# Antibody Fv variants against a Streptomyces PE domain-containing protein

The starting design was an antibody Fv, with heavy (HC) and light (LC) variable domains, set against a mostly helical face of a PE domain-containing protein from Streptomyces. All structures and outcomes came from computation, not experiment.

Target: MTDPVISNLRPHVWNSEQSVAFEAAIEAINGVVAAYSALIAEAENSPFSQGLVTEYRTLRTECQQVRKALRAEDTENVARVRAAYAAKLRELRESGA

Starting design: VH: QVQLQQSGPRLVRPSQTLSLTCAISGDSINTPFLFWSWIRQSPSRGLEWLGRTNVFRNVRNDYAVSVKSRITVNPDTSRNQFTLQLNSVTPEDTALYYCAREVSLIDIQDFDYWGQGTLVTVSS VL: QSALTQPASVSGSPGQSITISCTGTSSDVGNIDIVSWYQQHPDKAPKVLLYDVTKRPSGVSSRFSGSKSGNTASLTISGLQAEDQADYHCSSINSNGLTVFGGGTKLTVL

Backbone model:
């Protein structure tokens, strides 16, 4: 009964580095979500792209779920998420250029 | 702080089922990009990944081909834990068993938190 | 046999640099693109040193660096110290996207 009560009784204070890292990870995820939204819109203009629309919608939903589950205090996980989504965004932008 | 605490018998007889439990604290088993893995280690085989579970939305399990016919990984979301069951064990299953949190996300796949390890001996 | 080949042992003197290789050995692991490295001291669980080939978790010294060329990943330890004496494991993924480990490398600091 001690650890959850102690955690709940003490406000969590994040330093500025954790806040910056968390916002950067969120921004990277949002960028990928936007990229998939653009791909969905483009694929919906083709009668033979229904499989792509479904795939991109699934991938976009997964991004949104990662964003919701991300916890700023898990600094190492935030770093991993930021790195993964920044790389994915670059990949999606290069394939659309 | 994420911690993985293992429990289970350390001696199992041949042909029986090896069963181990990993309790998770400081994190939720129900996270979309986290998998919960079992890995074992022996002098002759080194580290060997056995299987994993992800419970977000639906239970998704993946198993190594070498044990696929004998292994089950069972998540228990209400207790925030997961178990390994390995059926029909032989002395070759004698190893140090670890549970681990697996981050599996796009181009990242690694094990960032490990349990303490459980040495399981399969012997008459 | 392991799907990833590592040397069984390497050695070095304090202050020197050493490199441990990890090479895919079959068509099932011919794609060595996702690489992690683990350090394991005696009687301890492995600890991740590097993920995504080059990235270090917080608290891991910059003396540990990673690279990849072709089907071989490398872990380099510079400024070798006595506490670096440990087992080192690489991991990657097979053609099904599932983890495989190398056979491990014992590093001796002379």
């Amino acid at each position: 009964m001690t650890d959850p009560v102690i955690s709940n009784l003490r406000p969590h204070v994040w330093n500025s580095e954790q806040s910056v890292a968390f916002e950067a990870a969120i921004e990277a995820i949002n960028g990928v979500v936007a990229a998939y939204s653009a791909l969905i819109a483009e694929a919906e203009n083709s009668p033979f792209s229904q499989g792509l629309v479904t795939e991109y919608r699934t991938l976009r939903t997964e991004c949104q779920q990662v964003r919701k589950a991300l916890r700023a205090e898990d600094t190492e996980n935030v770093a991993r998420v930021r790195a993964a989504y920044a790389a994915k965004l670059r990949e999606l932008r290069e394939s659309g250029a | 702080q994420v911690q993985l605490q293992q429990s289970g018998p350390r001696l199992v007889r041949p042909s029986q089922t090896l069963s181990l439990t990993c309790a998770i604290s400081g994190d939720s088993i129900n996270t979309p990009f986290l998998f919960w893995s079992w890995i074992r280690q022996s002098p002759s085989r080194g580290l060997e990944w056995l299987g994993r579970t992800n419970v977000f939305r639906n239970v998704r399990n993946d198993y190594a081909v070498s044990v696929k016919s004998r292994i089950t990984v069972n998540p228990d979301t209400s207790r925030n834990q997961f178990t390994l069951q390995l059926n029909s064990v032989t002395p070759e299953d004698t190893a140090l068993y670890y549970c681990a949190r697996e981050v599996s996300l796009i181009d990242i796949q690694d094990f960032d938190y490990w349990g303490q390890g459980t040495l399981v001996t399969v012997s008459s | 046999q392991s799907a990833l080949t590592q040397p069984a042992s390497v050695s070095g003197s304090p202050g020197q640099s050493i490199t441990i290789s990890c090479t895919g050995t079959s068509s099932d692991v011919g794609n060595i693109d996702i690489v992690s490295w683990y350090q394991q001291h005696p009687d301890k669980a492995p600890k991740v040193l590097l993920y995504d080939v080059t990235k270090r978790p917080s608290g891991v010294s910059s003396r540990f660096s990673g690279s990849k060329s072709g089907n071989t990943a490398s872990l380099t330890i510079s400024g070798l110290q006595a506490e670096d004496q440990a087992d080192y494991h690489c991991s990657s993924i097979n053609s099904n996207g599932l983890t495989v480990f190398g056979g491990g490398t014992k590093l001796t600091v002379l």

Numbering is sequential along each chain, and residues without an HC or LC label are the target's. CDR-H3 covered the helix from Arg80 to Lys88, CDR-H1 lay over the neighbouring surface around Val66 and Ala69, and the LC reached Glu76, Arg80 and Ala83. Each trial edited the baseline, meaning the best design so far.

## 1. LC Tyr51 and LC Pro57

Aspartate replaced LC Tyr51, a framework residue resting on Arg80, and asparagine replaced LC Pro57, which grazed Glu76 and Arg80. All told, the variant was predicted to bind more weakly. It could not be placed reliably, though losing the ring against Arg80 may have contributed.

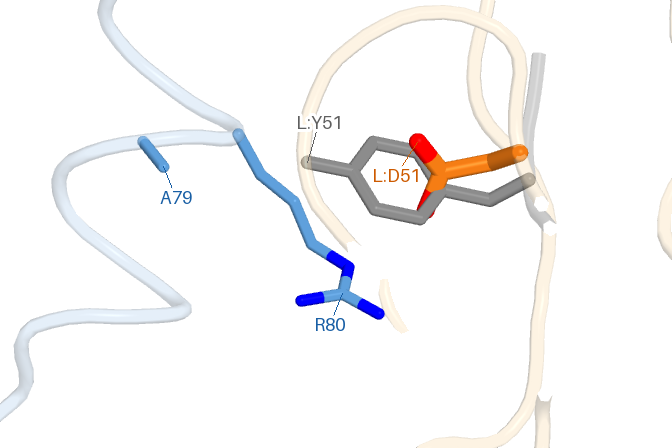
Aspartate (orange) in place of LC Tyr51 (gray), overlaid on the baseline pose beside target Ala79 and Arg80 (blue). In every panel, a dashed line is a polar contact in that particular model; the description keeps to bonds found in a majority of the models.

## 2. HC Ile106

The edit put phenylalanine in place of HC Ile106, which lay against Ala84, Tyr85 and Lys88. The change greatly increased predicted affinity and entered the baseline. The ring met the same residues, probably covering them more fully, and HC Asp110 now nestled against Arg80.

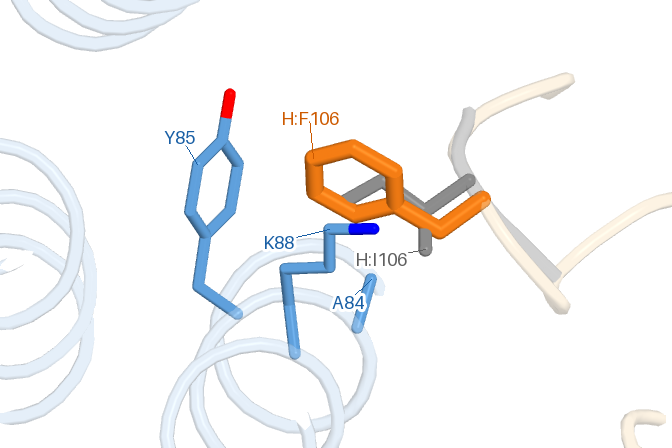
Phenylalanine in place of HC Ile106, with Ala84, Tyr85 and Lys88.

## 3. HC Ile108

Aspartate replaced HC Ile108, which touched Arg80 and Ala84. The variant's modelled binding underperformed the baseline. The aspartate formed a salt bridge with Arg80 but left Ala84, the pose shifted, and salt bridges to Arg71 and Asp74 disappeared. A new charge pair apparently could not make up for these losses.

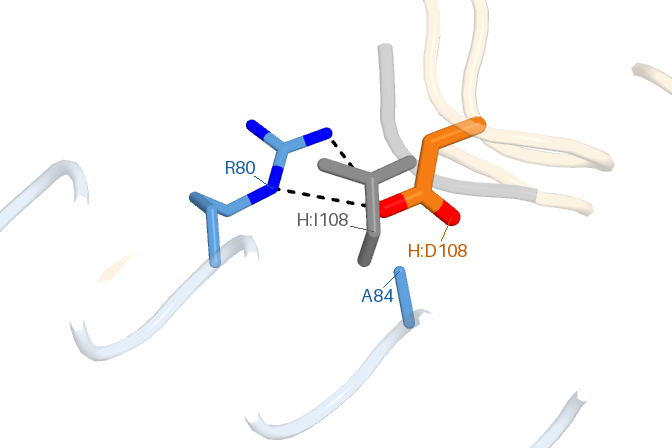
Aspartate in place of HC Ile108, with Arg80 and Ala84.

## 4. HC Asp110

Asparagine went in place of HC Asp110, a salt-bridge partner of Arg80. The variant was predicted to bind far more weakly, and no dependable pose emerged. Asparagine is similar in size but neutral, which suggests that the charge mattered.

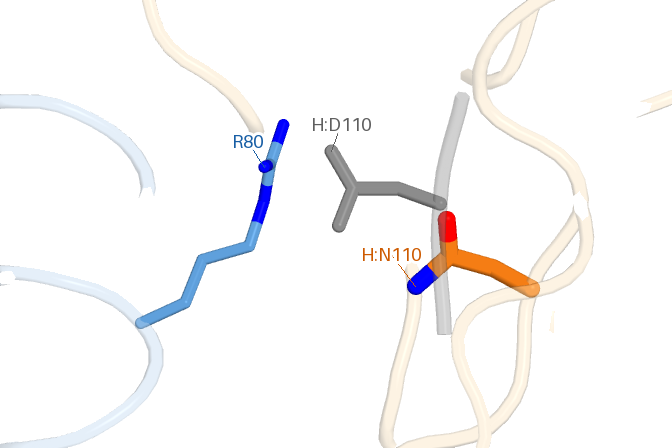
Asparagine in place of HC Asp110, with Arg80.

## 5. HC Ile108

Methionine replaced HC Ile108 over Arg80 and Ala84. The change decreased computed affinity. Methionine kept only Arg80, and neighbouring contacts with Ala83 and Ala84 lapsed, although HC Asp112 gained a salt bridge to Arg80. The flexible chain may have braced this patch less well than branched isoleucine.

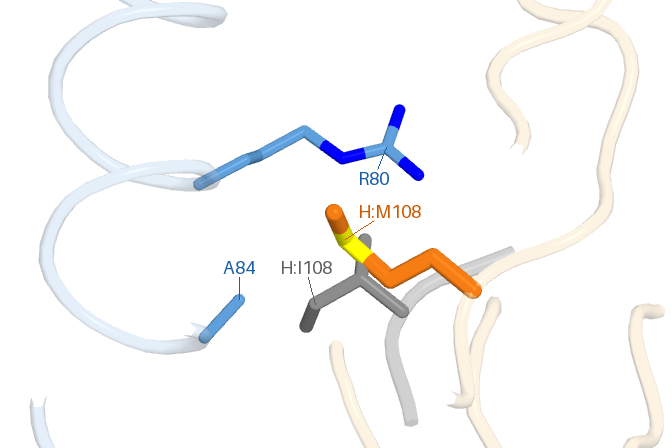
Methionine in place of HC Ile108, with Arg80 and Ala84.

## 6. HC Asp110 and LC Ser58

Glutamine replaced HC Asp110, the partner of Arg80, and asparagine replaced LC Ser58, which had a backbone hydrogen bond to Glu76. Predicted binding fell far short of the baseline. The pose was uncertain, but the lost charge was the likelier cause, given trial 4.

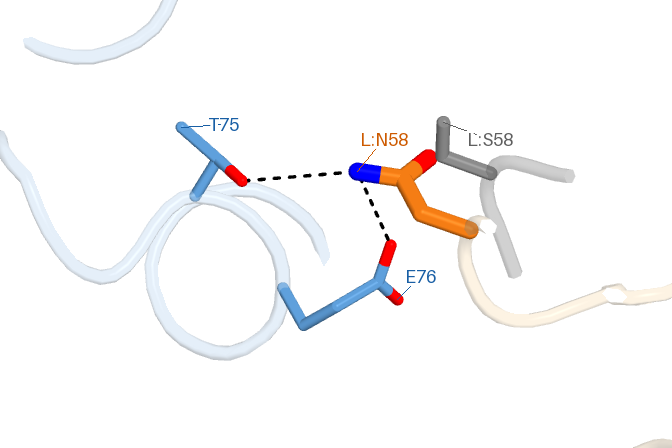
Asparagine in place of LC Ser58, with Thr75 and Glu76.

## 7. HC Arg57 and LC Asp28

Tryptophan replaced HC Arg57, which brushed Thr61 and Gln65, and glutamate replaced LC Asp28, which had no lasting target contact. Overall, the variant was expected to bind much like the baseline and was not kept. The tryptophan leaned on Glu62, apparently too peripheral a contact to matter, while the glutamate stayed unengaged.

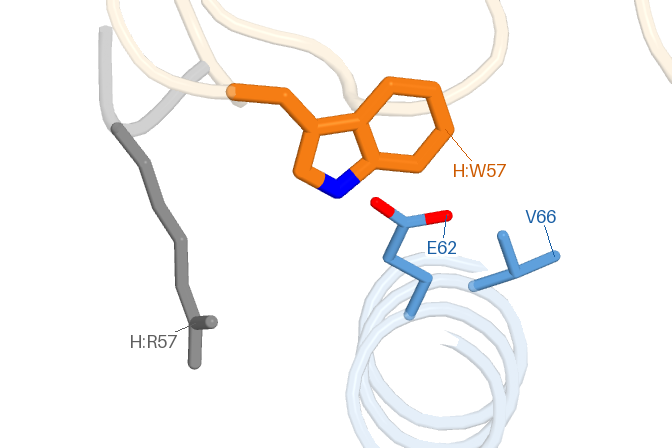
Tryptophan in place of HC Arg57, with Glu62 and Val66 and the baseline overlaid on the new pose.

## 8. HC Thr31 and LC Tyr51

Asparagine replaced HC Thr31, at the edge of Ala69, and glutamate replaced LC Tyr51 against Arg80. Together they sharply decreased predicted affinity, leaving no trustworthy pose. As in trial 1, an acid may have been a poor substitute for the ring, but neither trial isolated that edit.

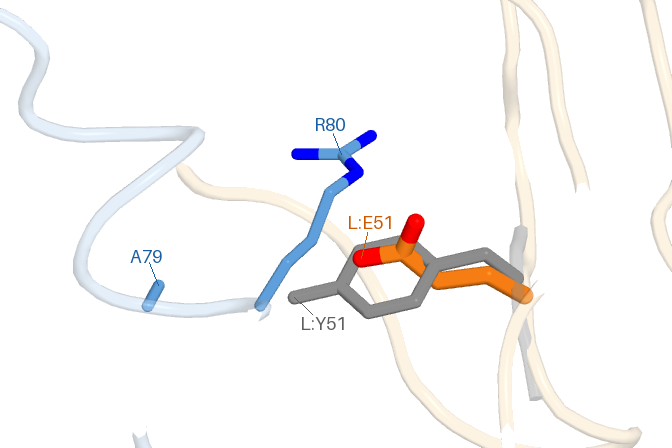
Glutamate in place of LC Tyr51, overlaid on the baseline pose beside Ala79 and Arg80.

## 9. HC Val103

Glutamate went in place of HC Val103, which rested on Arg80. Modelled binding underperformed the baseline by a wide margin. The variant's placement was unresolved, but burying a charge here plausibly cost more than the nearby arginine could repay.

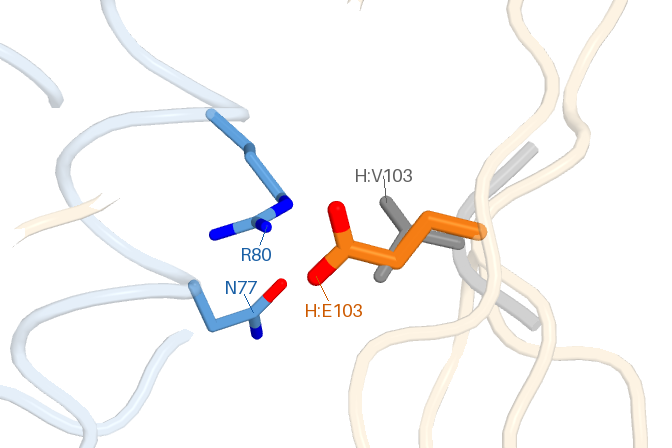
Glutamate in place of HC Val103, overlaid on the baseline pose beside Asn77 and Arg80.

## 10. LC Pro57

Alanine replaced LC Pro57, which skimmed Glu76 and Arg80. The variant was predicted to bind about as strongly, and the baseline stood. Alanine made the same faint contacts, suggesting that the proline ring contributed little.

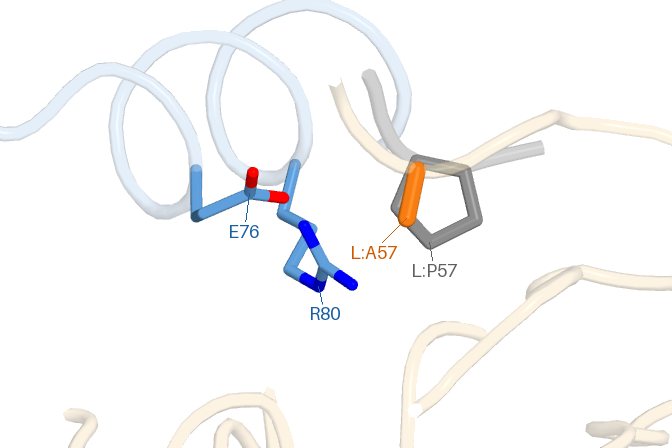
Alanine in place of LC Pro57, with Glu76 and Arg80.

## 11. HC Asp27 and HC Asp110

Glutamate replaced both HC Asp27, salt-bridged to Arg71 near the like-charged Asp74, and HC Asp110, salt-bridged to Arg80. The changes greatly decreased computed affinity. Both bridges survived, while Arg80 gained another with HC Asp112 and came close to the positive HC Arg101. That repulsion may have hurt, but the contacts do not clearly explain so large a loss.

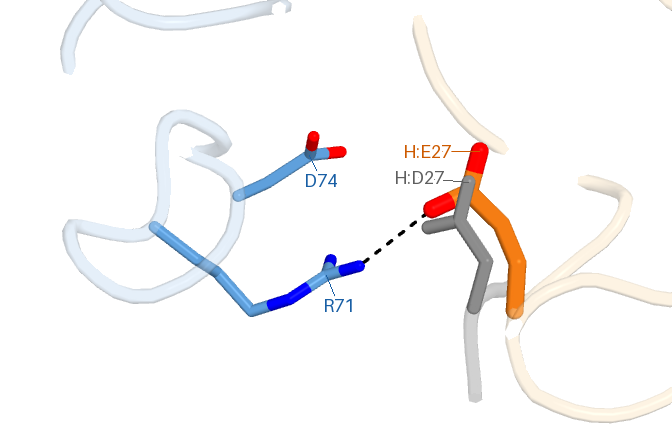
Glutamate in place of HC Asp27, with Arg71 and Asp74.

## 12. HC Gly26

Glutamate went in place of HC Gly26, which only just reached Arg71. Predicted binding paralleled the baseline, so glycine stayed. The glutamate formed no salt bridge and probably sat too far out to matter.

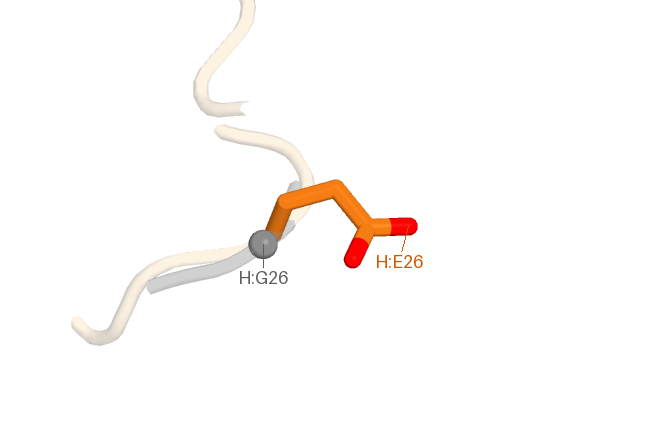
Glutamate in place of HC Gly26, with no target residue near enough to draw.

## 13. HC Phe56 and HC Leu105

Serine replaced HC Phe56, which lay on Gln65, and valine replaced HC Leu105, which touched Val81, Ala84 and Tyr85. All told, the variant was predicted to bind more strongly and became the baseline.

The serine made no regular contact, and the valine kept Ala84 and Tyr85. Elsewhere, HC Phe33 reached Leu70, HC Arg57 formed a salt bridge with Glu62, and HC Arg101 hydrogen-bonded to Asn77. Smaller side chains may have let the loops settle closer, though neither edit can be credited alone.

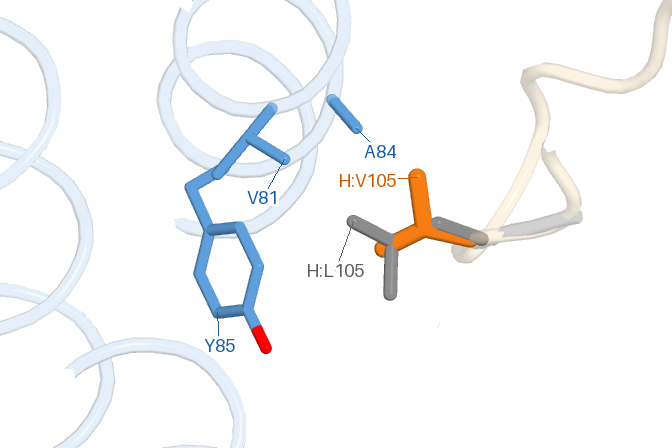
Valine in place of HC Leu105, with Val81, Ala84 and Tyr85.

## 14. HC Ile108 and HC Asp112

Methionine replaced HC Ile108, now against Arg80, Ala83 and Ala84, and glutamate replaced HC Asp112, which grazed Asn77 and Arg80. The pair decreased modelled affinity. Methionine kept the isoleucine's contacts, while the glutamate paired with Arg80 but pressed against Glu76. That repulsion and the loss of salt bridges to Arg71 and Glu62 may have contributed.

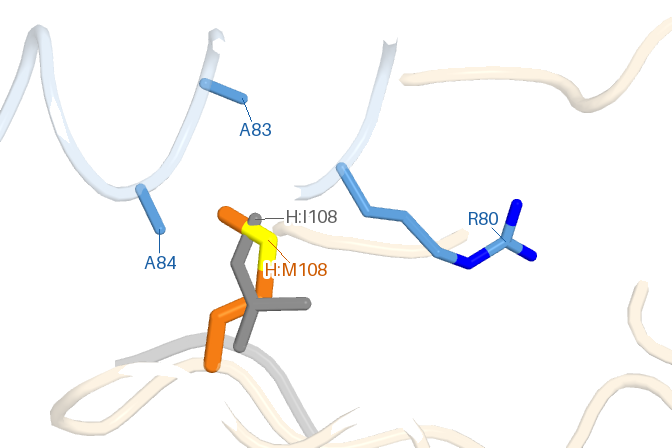
Methionine in place of HC Ile108, with Arg80, Ala83 and Ala84.

## 15. HC Val103

Phenylalanine went in place of HC Val103, which rested on Arg80. The variant outperformed the baseline in predicted binding and succeeded it. The ring spanned Arg80 and Val81, while HC Phe33 exchanged Val81 for Ala69. Fuller nonpolar packing seemingly outweighed the loss of the salt bridge between HC Asp27 and Arg71.

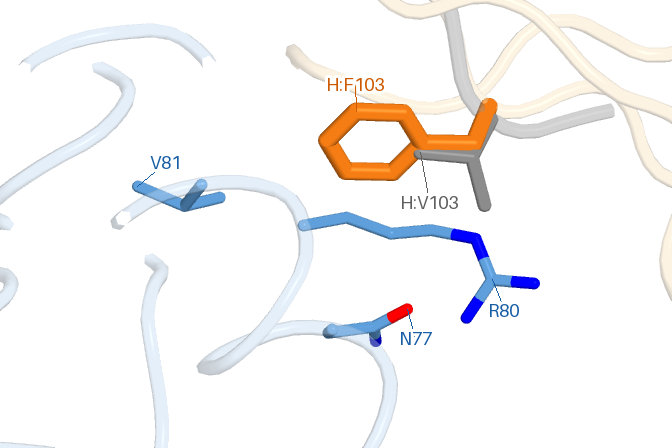
Phenylalanine in place of HC Val103, with Asn77, Arg80 and Val81.

## 16. HC Phe103

Tryptophan replaced HC Phe103 over Arg80 and Val81. The variant was expected to bind far more weakly. Tryptophan kept both contacts and hydrogen-bonded to Asn77, but HC Arg101 lost its own bond there and HC Phe33 left Ala69 and Leu70. The larger ring probably crowded its neighbours.

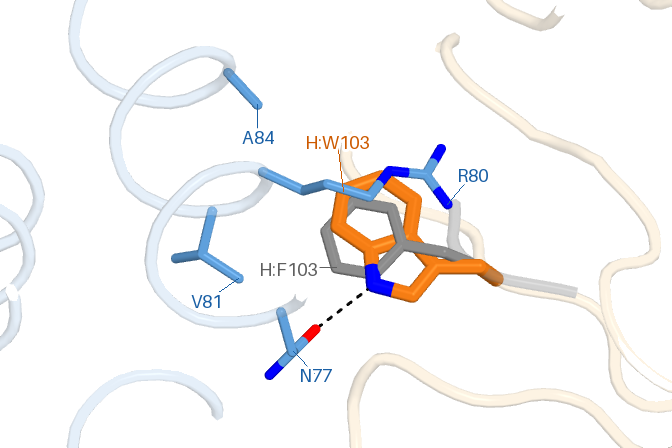
Tryptophan in place of HC Phe103, with Asn77, Arg80, Val81 and Ala84.

## 17. HC Phe33

Tyrosine replaced HC Phe33, which sat among Val66, Ala69, Leu70 and Asn77. The change left predicted affinity about level and was not carried forward. Tyrosine held those contacts and added Val81, so the shared ring presumably did most of the work.

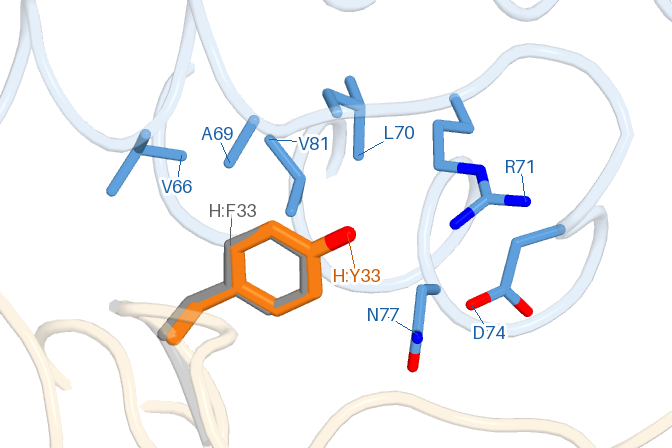
Tyrosine in place of HC Phe33, with surroundings including Val66, Ala69, Leu70, Asn77 and Val81.

## 18. LC Ser58

Tyrosine went in place of LC Ser58, which had a backbone hydrogen bond to Glu76. Computed binding paralleled the baseline, and serine stayed. The bond persisted, probably because it did not depend on the binder's side chain.

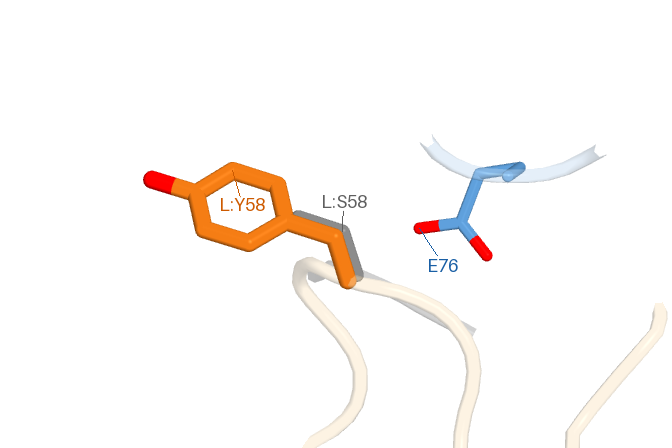
Tyrosine in place of LC Ser58, with Glu76.

## The final design and what the target favors

The best design came from trial 15 and was predicted to bind far more strongly than the start. It carried HC Ser56, HC Phe103, HC Val105 and HC Phe106, and its interface was modelled with confidence.

Final design: VH: QVQLQQSGPRLVRPSQTLSLTCAISGDSINTPFLFWSWIRQSPSRGLEWLGRTNVSRNVRNDYAVSVKSRITVNPDTSRNQFTLQLNSVTPEDTALYYCAREFSVFDIQDFDYWGQGTLVTVSS VL: QSALTQPASVSGSPGQSITISCTGTSSDVGNIDIVSWYQQHPDKAPKVLLYDVTKRPSGVSSRFSGSKSGNTASLTISGLQAEDQADYHCSSINSNGLTVFGGGTKLTVL

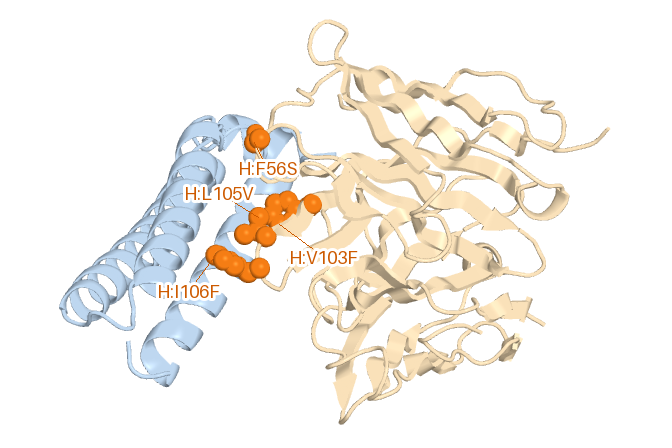
The final complex, with the target pale blue, the binder pale orange and side chains that differ from the start as orange spheres.

The predictions favor a binder that surrounds Arg80 with nonpolar side chains and a well-placed acid. That means phenylalanine at HC 103, isoleucine at HC 108, aspartate at HC 110 and probably tyrosine at LC 51. Farther along the helix, they favor phenylalanine at HC 106 against Ala84, Tyr85 and Lys88, and valine at HC 105 when paired with serine at HC 56. Either phenylalanine or tyrosine at HC 33 covers the patch around Val66 and Leu70.

They argue against neutralizing HC Asp110, and possibly against lengthening it. Other things to avoid are tryptophan at HC 103, methionine at HC 108, and acids at either position, however close Arg80 lies.